The site on this target asks a binder to do two unlike things at once. Its centre is a greasy helical patch, which rewards close nonpolar packing, while its rim carries acids and bases close together, so a charge that suits one neighbour may repel the next. The target is a DUF952 domain-containing protein from Granulosicoccus, and the binder is an antibody Fv made of a VH and a VL chain. Structures and binding effects here are all computed, and none of them should be taken as a laboratory result.

Target sequence: MSEIARIFHIAQSADILPLDQGKDYRCASLDTEGFIHCCDQRQLSGVVSRYYNENDAVQLMIIEVDKIEAPLILENTVGGAELFPHIYGPINASCIIDVVPFGIHSDERMGLFE

Starting design, the first baseline: VH: QVQLLQSGAELVRPGASVTLSCKASGYDFAKSWSHWVKQTPVRGLDWIGAFHPKSEATASNQKVKGRAILTADKSSSTAYMELRSLTSEDSAVYYCTRLGRDPEKRVWGTGTTVTVSS VL: DVLMTQTPLSLPVSLGGQASISCRSSQSLLDYEGDNALEWYLQKPGQSPKLLIYKASDRFSGVPDRFSGSGSGTDFTLKISRVETEDLGVYYCFQNLHVPFTFGGGTKLEIK

Modelled complex:
Amino acid sequence: MSEIARIFHIAQSADILPLDQGKDYRCASLDTEGFIHCCDQRQLSGVVSRYYNENDAVQLMIIEVDKIEAPLILENTVGGAELFPHIYGPINASCIIDVVPFGIHSDERMGLFE
Amino acid sequence: QVQLLQSGAELVRPGASVTLSCKASGYDFAKSWSHWVKQTPVRGLDWIGAFHPKSEATASNQKVKGRAILTADKSSSTAYMELRSLTSEDSAVYYCTRLGRDPEKRVWGTGTTVTVSS
Amino acid sequence: DVLMTQTPLSLPVSLGGQASISCRSSQSLLDYEGDNALEWYLQKPGQSPKLLIYKASDRFSGVPDRFSGSGSGTDFTLKISRVETEDLGVYYCFQNLHVPFTFGGGTKLEIK
Repeated sequence: MSEIARIFHIAQSADILPLDQGKDYRCASLDTEGFIHCCDQRQLSGVVSRYYNENDAVQLMIIEVDKIEAPLILENTVGGAELFPHIYGPINASCIIDVVPFGIHSDERMGLFE
Repeated sequence: QVQLLQSGAELVRPGASVTLSCKASGYDFAKSWSHWVKQTPVRGLDWIGAFHPKSEATASNQKVKGRAILTADKSSSTAYMELRSLTSEDSAVYYCTRLGRDPEKRVWGTGTTVTVSS
Repeated sequence: DVLMTQTPLSLPVSLGGQASISCRSSQSLLDYEGDNALEWYLQKPGQSPKLLIYKASDRFSGVPDRFSGSGSGTDFTLKISRVETEDLGVYYCFQNLHVPFTFGGGTKLEIK
């Protein structure tokens, strides 16, 4: 039996800073949609392709599924067939394994995608 | 011992750029946010922004958007702030500081005076 | 941006007297866990700011109990009983909930 051990979230830098102040992670989608958008490892390259043209201050948050405190639901809310993990609440700091650069500078991409 | 040692005073002309440095010791610099704070007699303390070396995450005050570039060198445990297109409004003392959630781990640098004069 | 309004700007006191400093924020500083993200700093002449109070009312290590913070949401107060010469300087409130983080304008405590 395979178990997804890790999921990923593309985060804005300003939303990450409150973690340093002891706050759980929140972003705008929690207010506008009620959940935080994530993906698994297999979905990551497709998500990266969609976000790479943003050329903004974003980071990749690596999340340990077993330690997530908010409800995690695998679903599709945009009308497609592919199911994506959604976290229905703030992301507790204790489940965040790492936050790494999500490079717009293609030569500086971490080996995370390849 | 935990400390932040800042570079010396800067005298610069309007329109130029300056880079301030802040060398950290005594803690895990790469995994800590480095914050920058401006101080003038008129406005007091103004938070400029923060940078996290490992994640390269950055956040800044919109008042300095595009003019303040925050970076770090993990190998030397040194935070940098470059201020571009300087005006007399940028004359101030600039502090670097660690402002993490554990109040026992907070520390302030010694401050760097920047004077912008023609 | 969250505006932090401190009053008074200057506060002369007698040694041994009491001082009270107000800080009002333009937005609530109460987080979703019920903690107030409000801090008080003292900056003495020629020195860097020093933390006095965090979470609105918790004294930092080594801060005398004559310093007390109170308030919640948008209205906060720092009180100093039995003012001593070492208490002189500029006091700032600071919020660390909303990015960008912001300071109050400062209150200068001085001897009459």

Numbering runs sequentially along each chain and does not follow an antibody scheme. On the target, helical residues I16, L17 and P18 form the greasy centre, with S13, A14, D20 and Q21 around them. Strand residues Q59, D98, V99 and P101 lie to one side, and the loops supply K23, D24, R26 and P90. In the starting model, VH W33, H35, W47 and A50 gather on target L17. VH K54 forms a salt bridge with target D98, and VL D31 forms one with target K23. CDR-H3 of VH and CDR-L3 of VL meet near target Q21.

The first mutant changes two small CDR-H2 residues together, VH A50F and A59M. On the matter of this pair, binding is predicted to suffer badly. In the baseline, A50 packs on target L17 and A59 on target A14. The mutant has no settled predicted pose, so its new contacts cannot be read. A plausible reason is size: both alanines sit directly against the helix, and both replacements are much bulkier. The pair does not show which change costs more. The baseline stays as it is.

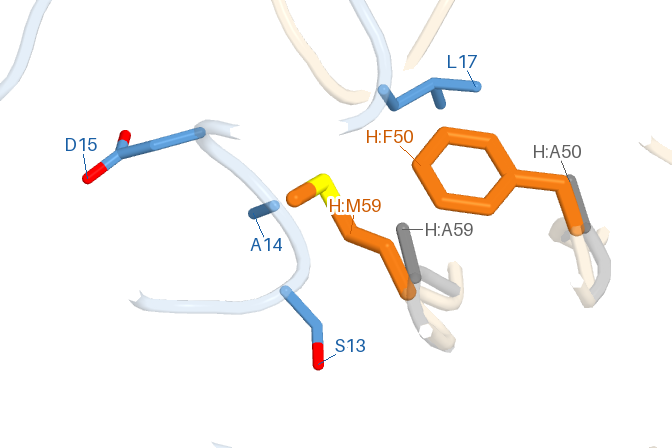
VH A50F and A59M laid onto the earlier design's pose, with the old side chains gray, the new ones orange, and target residues S13, A14, D15 and L17 blue. Dashes in these pictures mark polar contacts in a single prediction; the description keeps to bonds found in a majority of the models.

The next mutant is VH G100D, in CDR-H3. Per the modelling, this change appears to be neutral. The glycine makes only slight contact with target D20 and Q21. The aspartate places a negative charge near D20, also negative, which would normally be unwelcome, yet no cost is predicted, and the contacts do not say why. The baseline keeps its glycine.

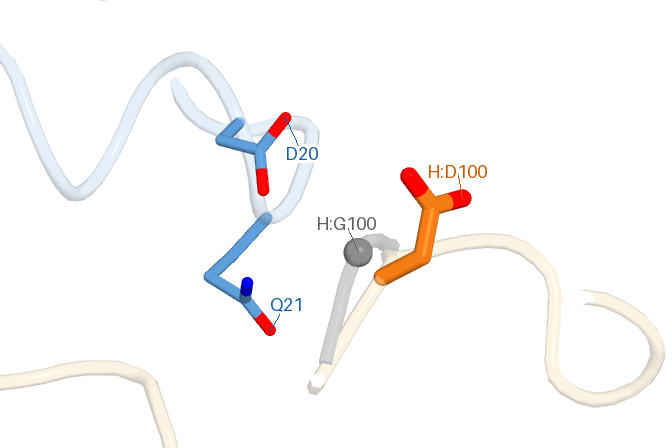
VH G100D beside target residues D20 and Q21.

The same position then takes the opposite charge, VH G100R. One would expect this mutant, compared with the baseline, to bind the target much more weakly. Attraction to target D20 might have been hoped for, but the model finds no dependable pose in which to see it. The arginine's length may be a burden where glycine leaves little room, though that is only an inference. Glycine stays in the baseline.

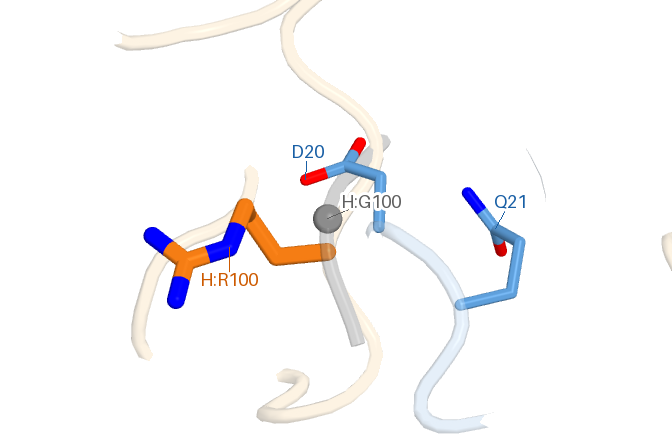
VH G100R laid onto the earlier design's pose, near target residues D20 and Q21.

One residue earlier in CDR-H3 comes VH L99F. The likely effect of this change is that binding gets much weaker, according to the prediction. In the baseline, the backbone of L99 hydrogen-bonds to target Q21. The mutant's pose is too uncertain to show whether that bond survives. Phenylalanine is bulkier and aromatic, which may disturb the loop, but the contacts cannot confirm it. Leucine remains.

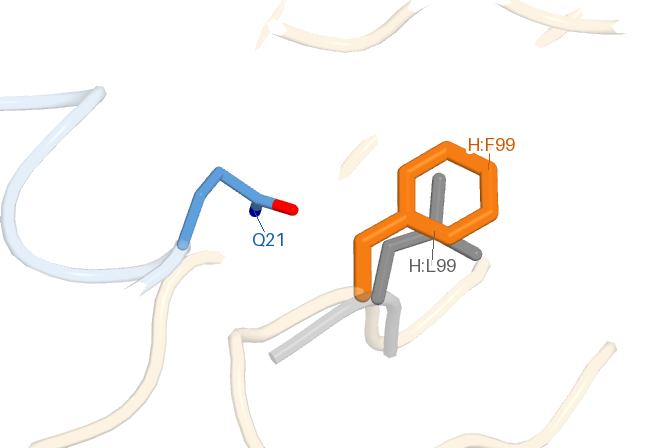
VH L99F laid onto the earlier design's pose, near target residue Q21.

Back in CDR-H2, a double mutant combines VH K54N and T58M. Predicted outcome of the pair: it strongly destabilizes the complex with the target. K54 holds the salt bridge to target D98, while the backbone of T58 hydrogen-bonds to target S13. No trustworthy pose replaces these contacts. Asparagine carries no charge with which to answer D98, a likely part of the loss, but the share due to T58M cannot be separated. Neither change is carried forward.

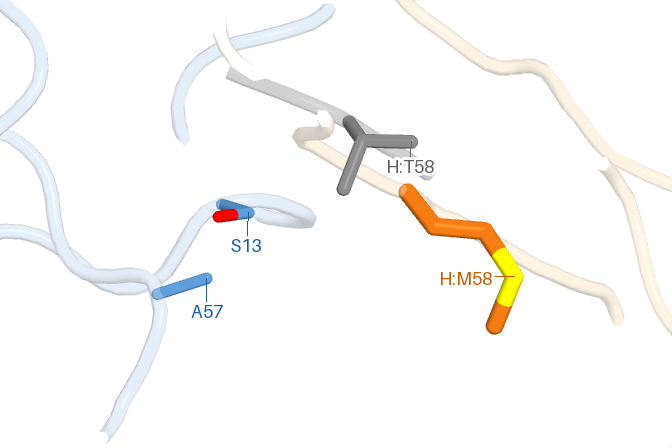
VH T58M, one of the two changes in this mutant, near target residues S13 and A57.

Position 100 of VH is tried again, now with a small polar residue, G100S. On the matter of this change, binding is predicted to suffer badly. As before, the glycine being replaced only grazes target D20 and Q21, and the serine mutant yields no reliable pose. Size alone cannot be the explanation, because the larger aspartate was predicted to be neutral here. The contacts leave the difference unexplained, and the baseline is unchanged.

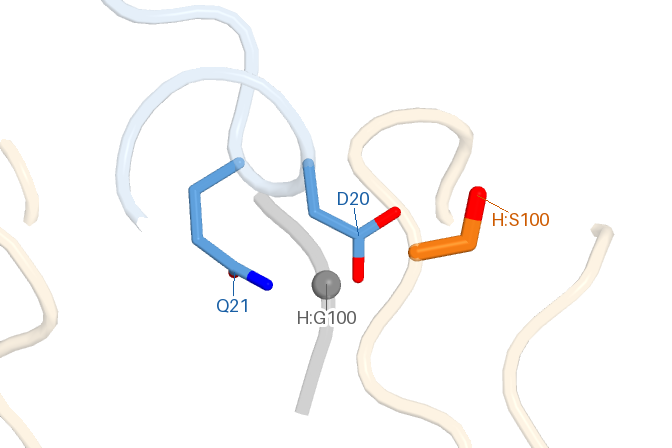
VH G100S beside target residues D20 and Q21.

VH A57Q tests another small residue in CDR-H2. Per the modelling, it appears to compromise binding severely. The alanine packs on target S13 and Q59, where the helix and a strand both come near. The glutamine has no clear predicted placement. It is longer and polar, and may simply be too large for a spot that alanine fills closely. Alanine stays.

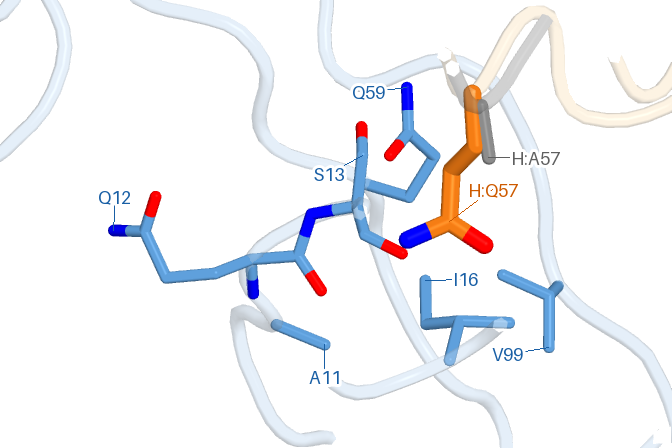
VH A57Q laid onto the earlier design's pose, near target residues A11, Q12, S13, I16, Q59 and V99.

A double mutant in CDR-H1 joins VH W33Y to H35L. One would expect it, compared with the baseline, to bind the target much more weakly. W33 packs on target I16, L17 and D20, and H35 packs on L17, so both touch the greasy centre. The mutant's contacts cannot be resolved with confidence. Tyrosine offers less aromatic surface than tryptophan, which may matter here, but the two changes were made together and neither can be blamed alone. Both original residues stay.

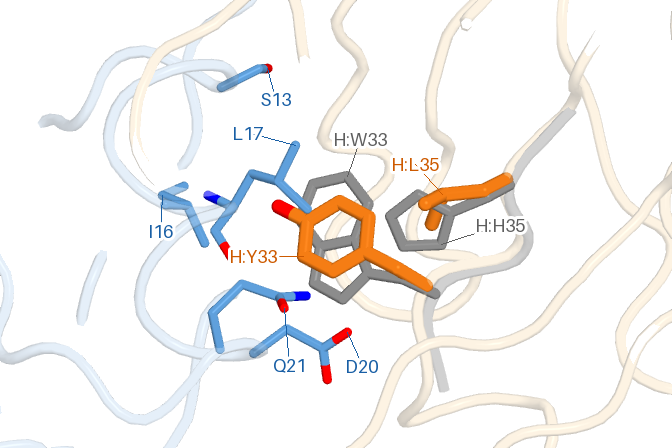
VH W33Y and H35L laid onto the earlier design's pose, near target residues S13, I16, L17, D20 and Q21.

The following mutant pairs VH S55I in CDR-H2 with R101P in CDR-H3. The likely effect of the two changes is that binding gets stronger, by a plain predicted margin. S55 packs on target V99, and its backbone hydrogen-bonds to target Q59; I55 keeps the V99 packing but not that bond. R101 shares a backbone-to-backbone hydrogen bond with target D20 and packs on Q21 and G22, whereas P101 packs only on D20. Elsewhere, VH H35 gains a hydrogen bond to D20 and A59 gains packing on L17. A nonpolar isoleucine suits V99, a likely help, though the pair cannot be split. Both changes enter the baseline.

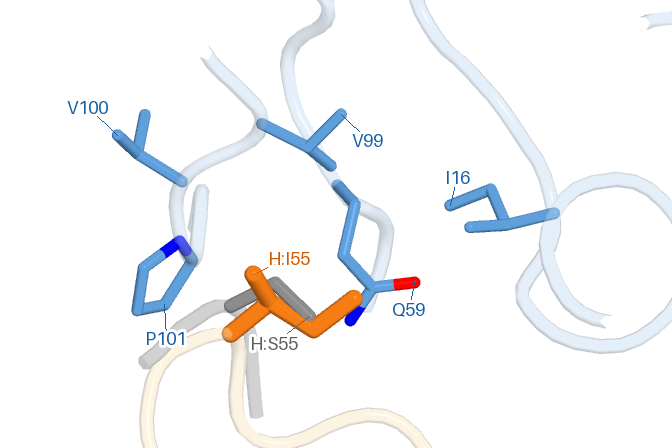
VH S55I, one of the two changes in this mutant, near target residues I16, Q59, V99, V100 and P101.

With that baseline, VH L99F returns, now alongside S34T in CDR-H1. Predicted outcome of the pair: it leaves the complex with the target essentially unchanged. Residue 34 has no steady target contact before or after, and residue 99 only brushes target D20 and Q21 in either form. Similar contacts fit a neutral result. The phenylalanine that looked so harmful earlier is tolerated in this company, but whether the new background or S34T accounts for that is unknown. Neither change is kept.

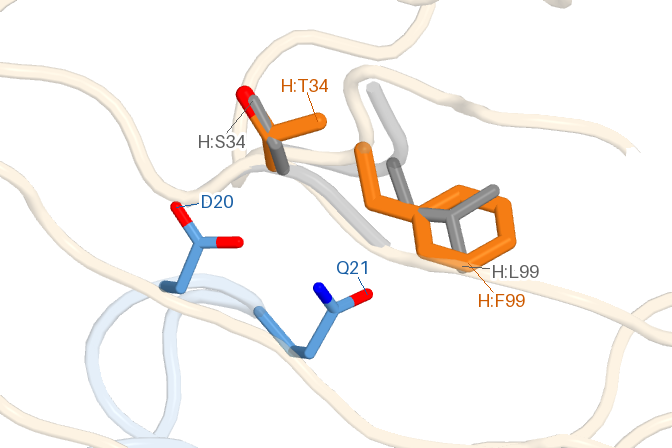
VH L99F and S34T near target residues D20 and Q21.

The next pair is VH E56L in CDR-H2 and P101K in CDR-H3, the latter replacing the recently introduced proline. On the matter of these changes, binding is predicted to improve. Residue 56 keeps its backbone hydrogen bond to target Q59 and its packing on the target's own P101. At VH position 101, lysine restores the backbone-to-backbone bond with target D20 and the packing on Q21 and G22, while H35 loses its hydrogen bond to D20. Leucine is a better match than glutamate for a nonpolar proline, which may contribute, but credit cannot be divided. Both changes join the baseline.

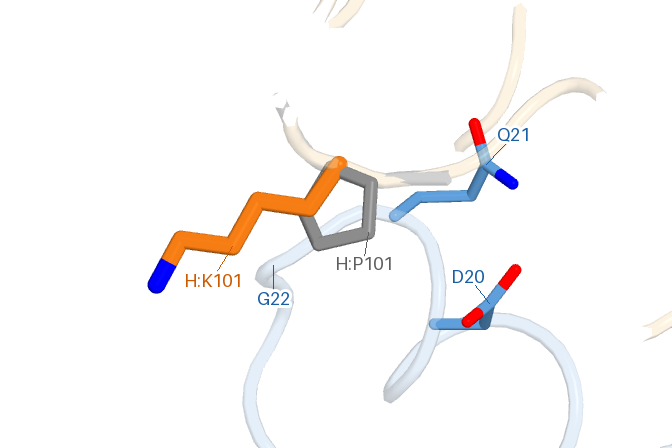
VH P101K, one of the two changes in this mutant, near target residues D20, Q21 and G22.

Attention moves to the light chain with VL Y32D, in CDR-L1. Per the modelling, this change appears to boost binding. The tyrosine hydrogen-bonds to target R26 and packs on R26 and P90. The aspartate forms a salt bridge with R26, still packs on P90, and also packs on D24, whose like charge lies close by. Gaining an opposite charge for R26 plausibly outweighs that repulsion. As a single change, it takes the predicted gain by itself, and D32 enters the baseline.

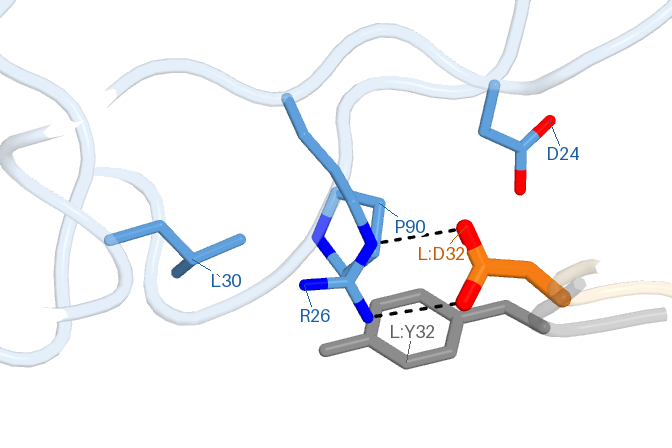
VL Y32D near target residues D24, R26, L30 and P90.

VH position 99 is visited again with L99Q. One would expect this mutant, compared with the baseline, to bind the target more tightly. On contacts alone that is surprising: the leucine's backbone hydrogen bond to target Q21 is no longer seen, and the glutamine only skims D20 and Q21. A polar side chain may be more at ease beside these polar residues than a greasy one, but the contacts do not demonstrate it. Q99 is carried forward.

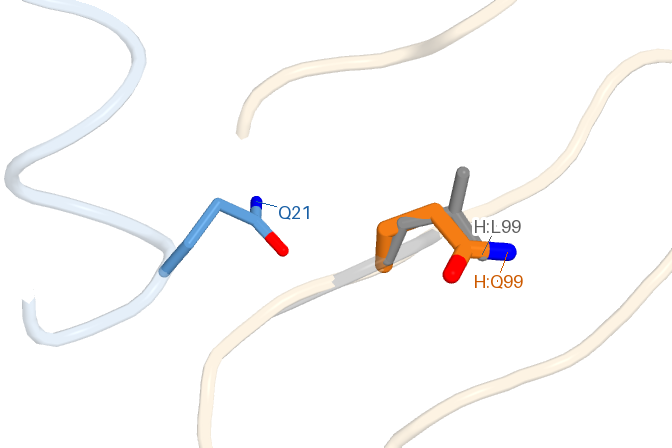
VH L99Q near target residue Q21.

VL L97M, in CDR-L3, swaps one nonpolar side chain for another. The likely effect is that binding gets neither stronger nor weaker, as predicted. Leucine packs on target K23, and methionine does the same. The two are similar in size and character, which fits the result. Leucine stays.

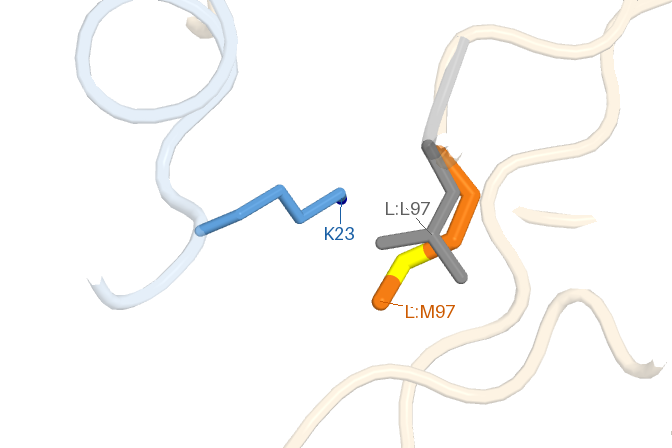
VL L97M near target residue K23.

The best design is therefore the baseline reached with L99Q. Against the starting design it carries VH S55I, E56L, L99Q and R101K, the last by way of proline, and VL Y32D. Its predicted binding is far better than the start's, and its modelled interface is confident.

Final design: VH: QVQLLQSGAELVRPGASVTLSCKASGYDFAKSWSHWVKQTPVRGLDWIGAFHPKILATASNQKVKGRAILTADKSSSTAYMELRSLTSEDSAVYYCTRQGKDPEKRVWGTGTTVTVSS VL: DVLMTQTPLSLPVSLGGQASISCRSSQSLLDDEGDNALEWYLQKPGQSPKLLIYKASDRFSGVPDRFSGSGSGTDFTLKISRVETEDLGVYYCFQNLHVPFTFGGGTKLEIK

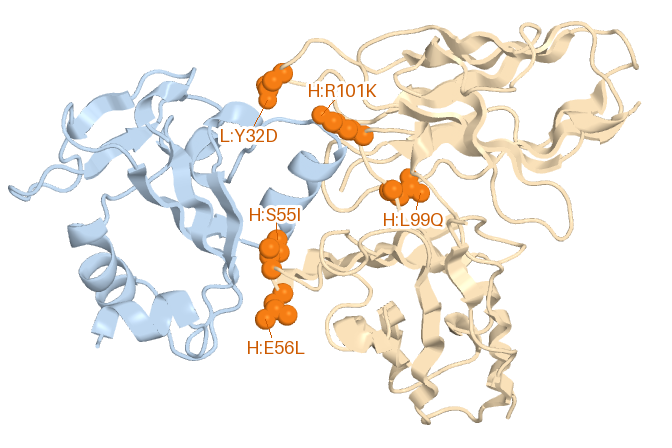
The whole final complex, with the target pale blue, the binder pale orange, and the side chains that differ from the start shown as orange spheres.

For the next binder to this target, the predictions favor keeping the greasy centre well covered. VH W33, H35, W47 and A50 surround target L17, with VL V99 and F101 adding to the packing. W33 and H35 are best left alone, since changing both was predicted to be very costly. Where CDR-H2 lies against the helix, small side chains look right: A57 does not tolerate glutamine, and enlarging A50 and A59 together fares badly. Toward the strands, nonpolar residues at VH 55 and 56 suit target V99 and P101, though each came with a change at position 101. Lysine at 101 sits in the best design, but its own share is likewise unproven.

Charge should be matched to the nearest partner. VH K54 answers target D98, and its loss, albeit alongside T58M, goes with a steep predicted decline. VL D31 answers K23, and VL D32 answers R26, the clearest case because it was tested alone. VL E33, close to target D24 with the same charge, is untested and worth a look. In CDR-H3, glycine at 100 is the safe choice: aspartate was neutral, but arginine and serine were very unfavorable, for reasons the contacts do not settle. At 99, glutamine is favored, while the verdict on phenylalanine shifts with its surroundings, a reminder to retest a rejected change once the baseline has moved.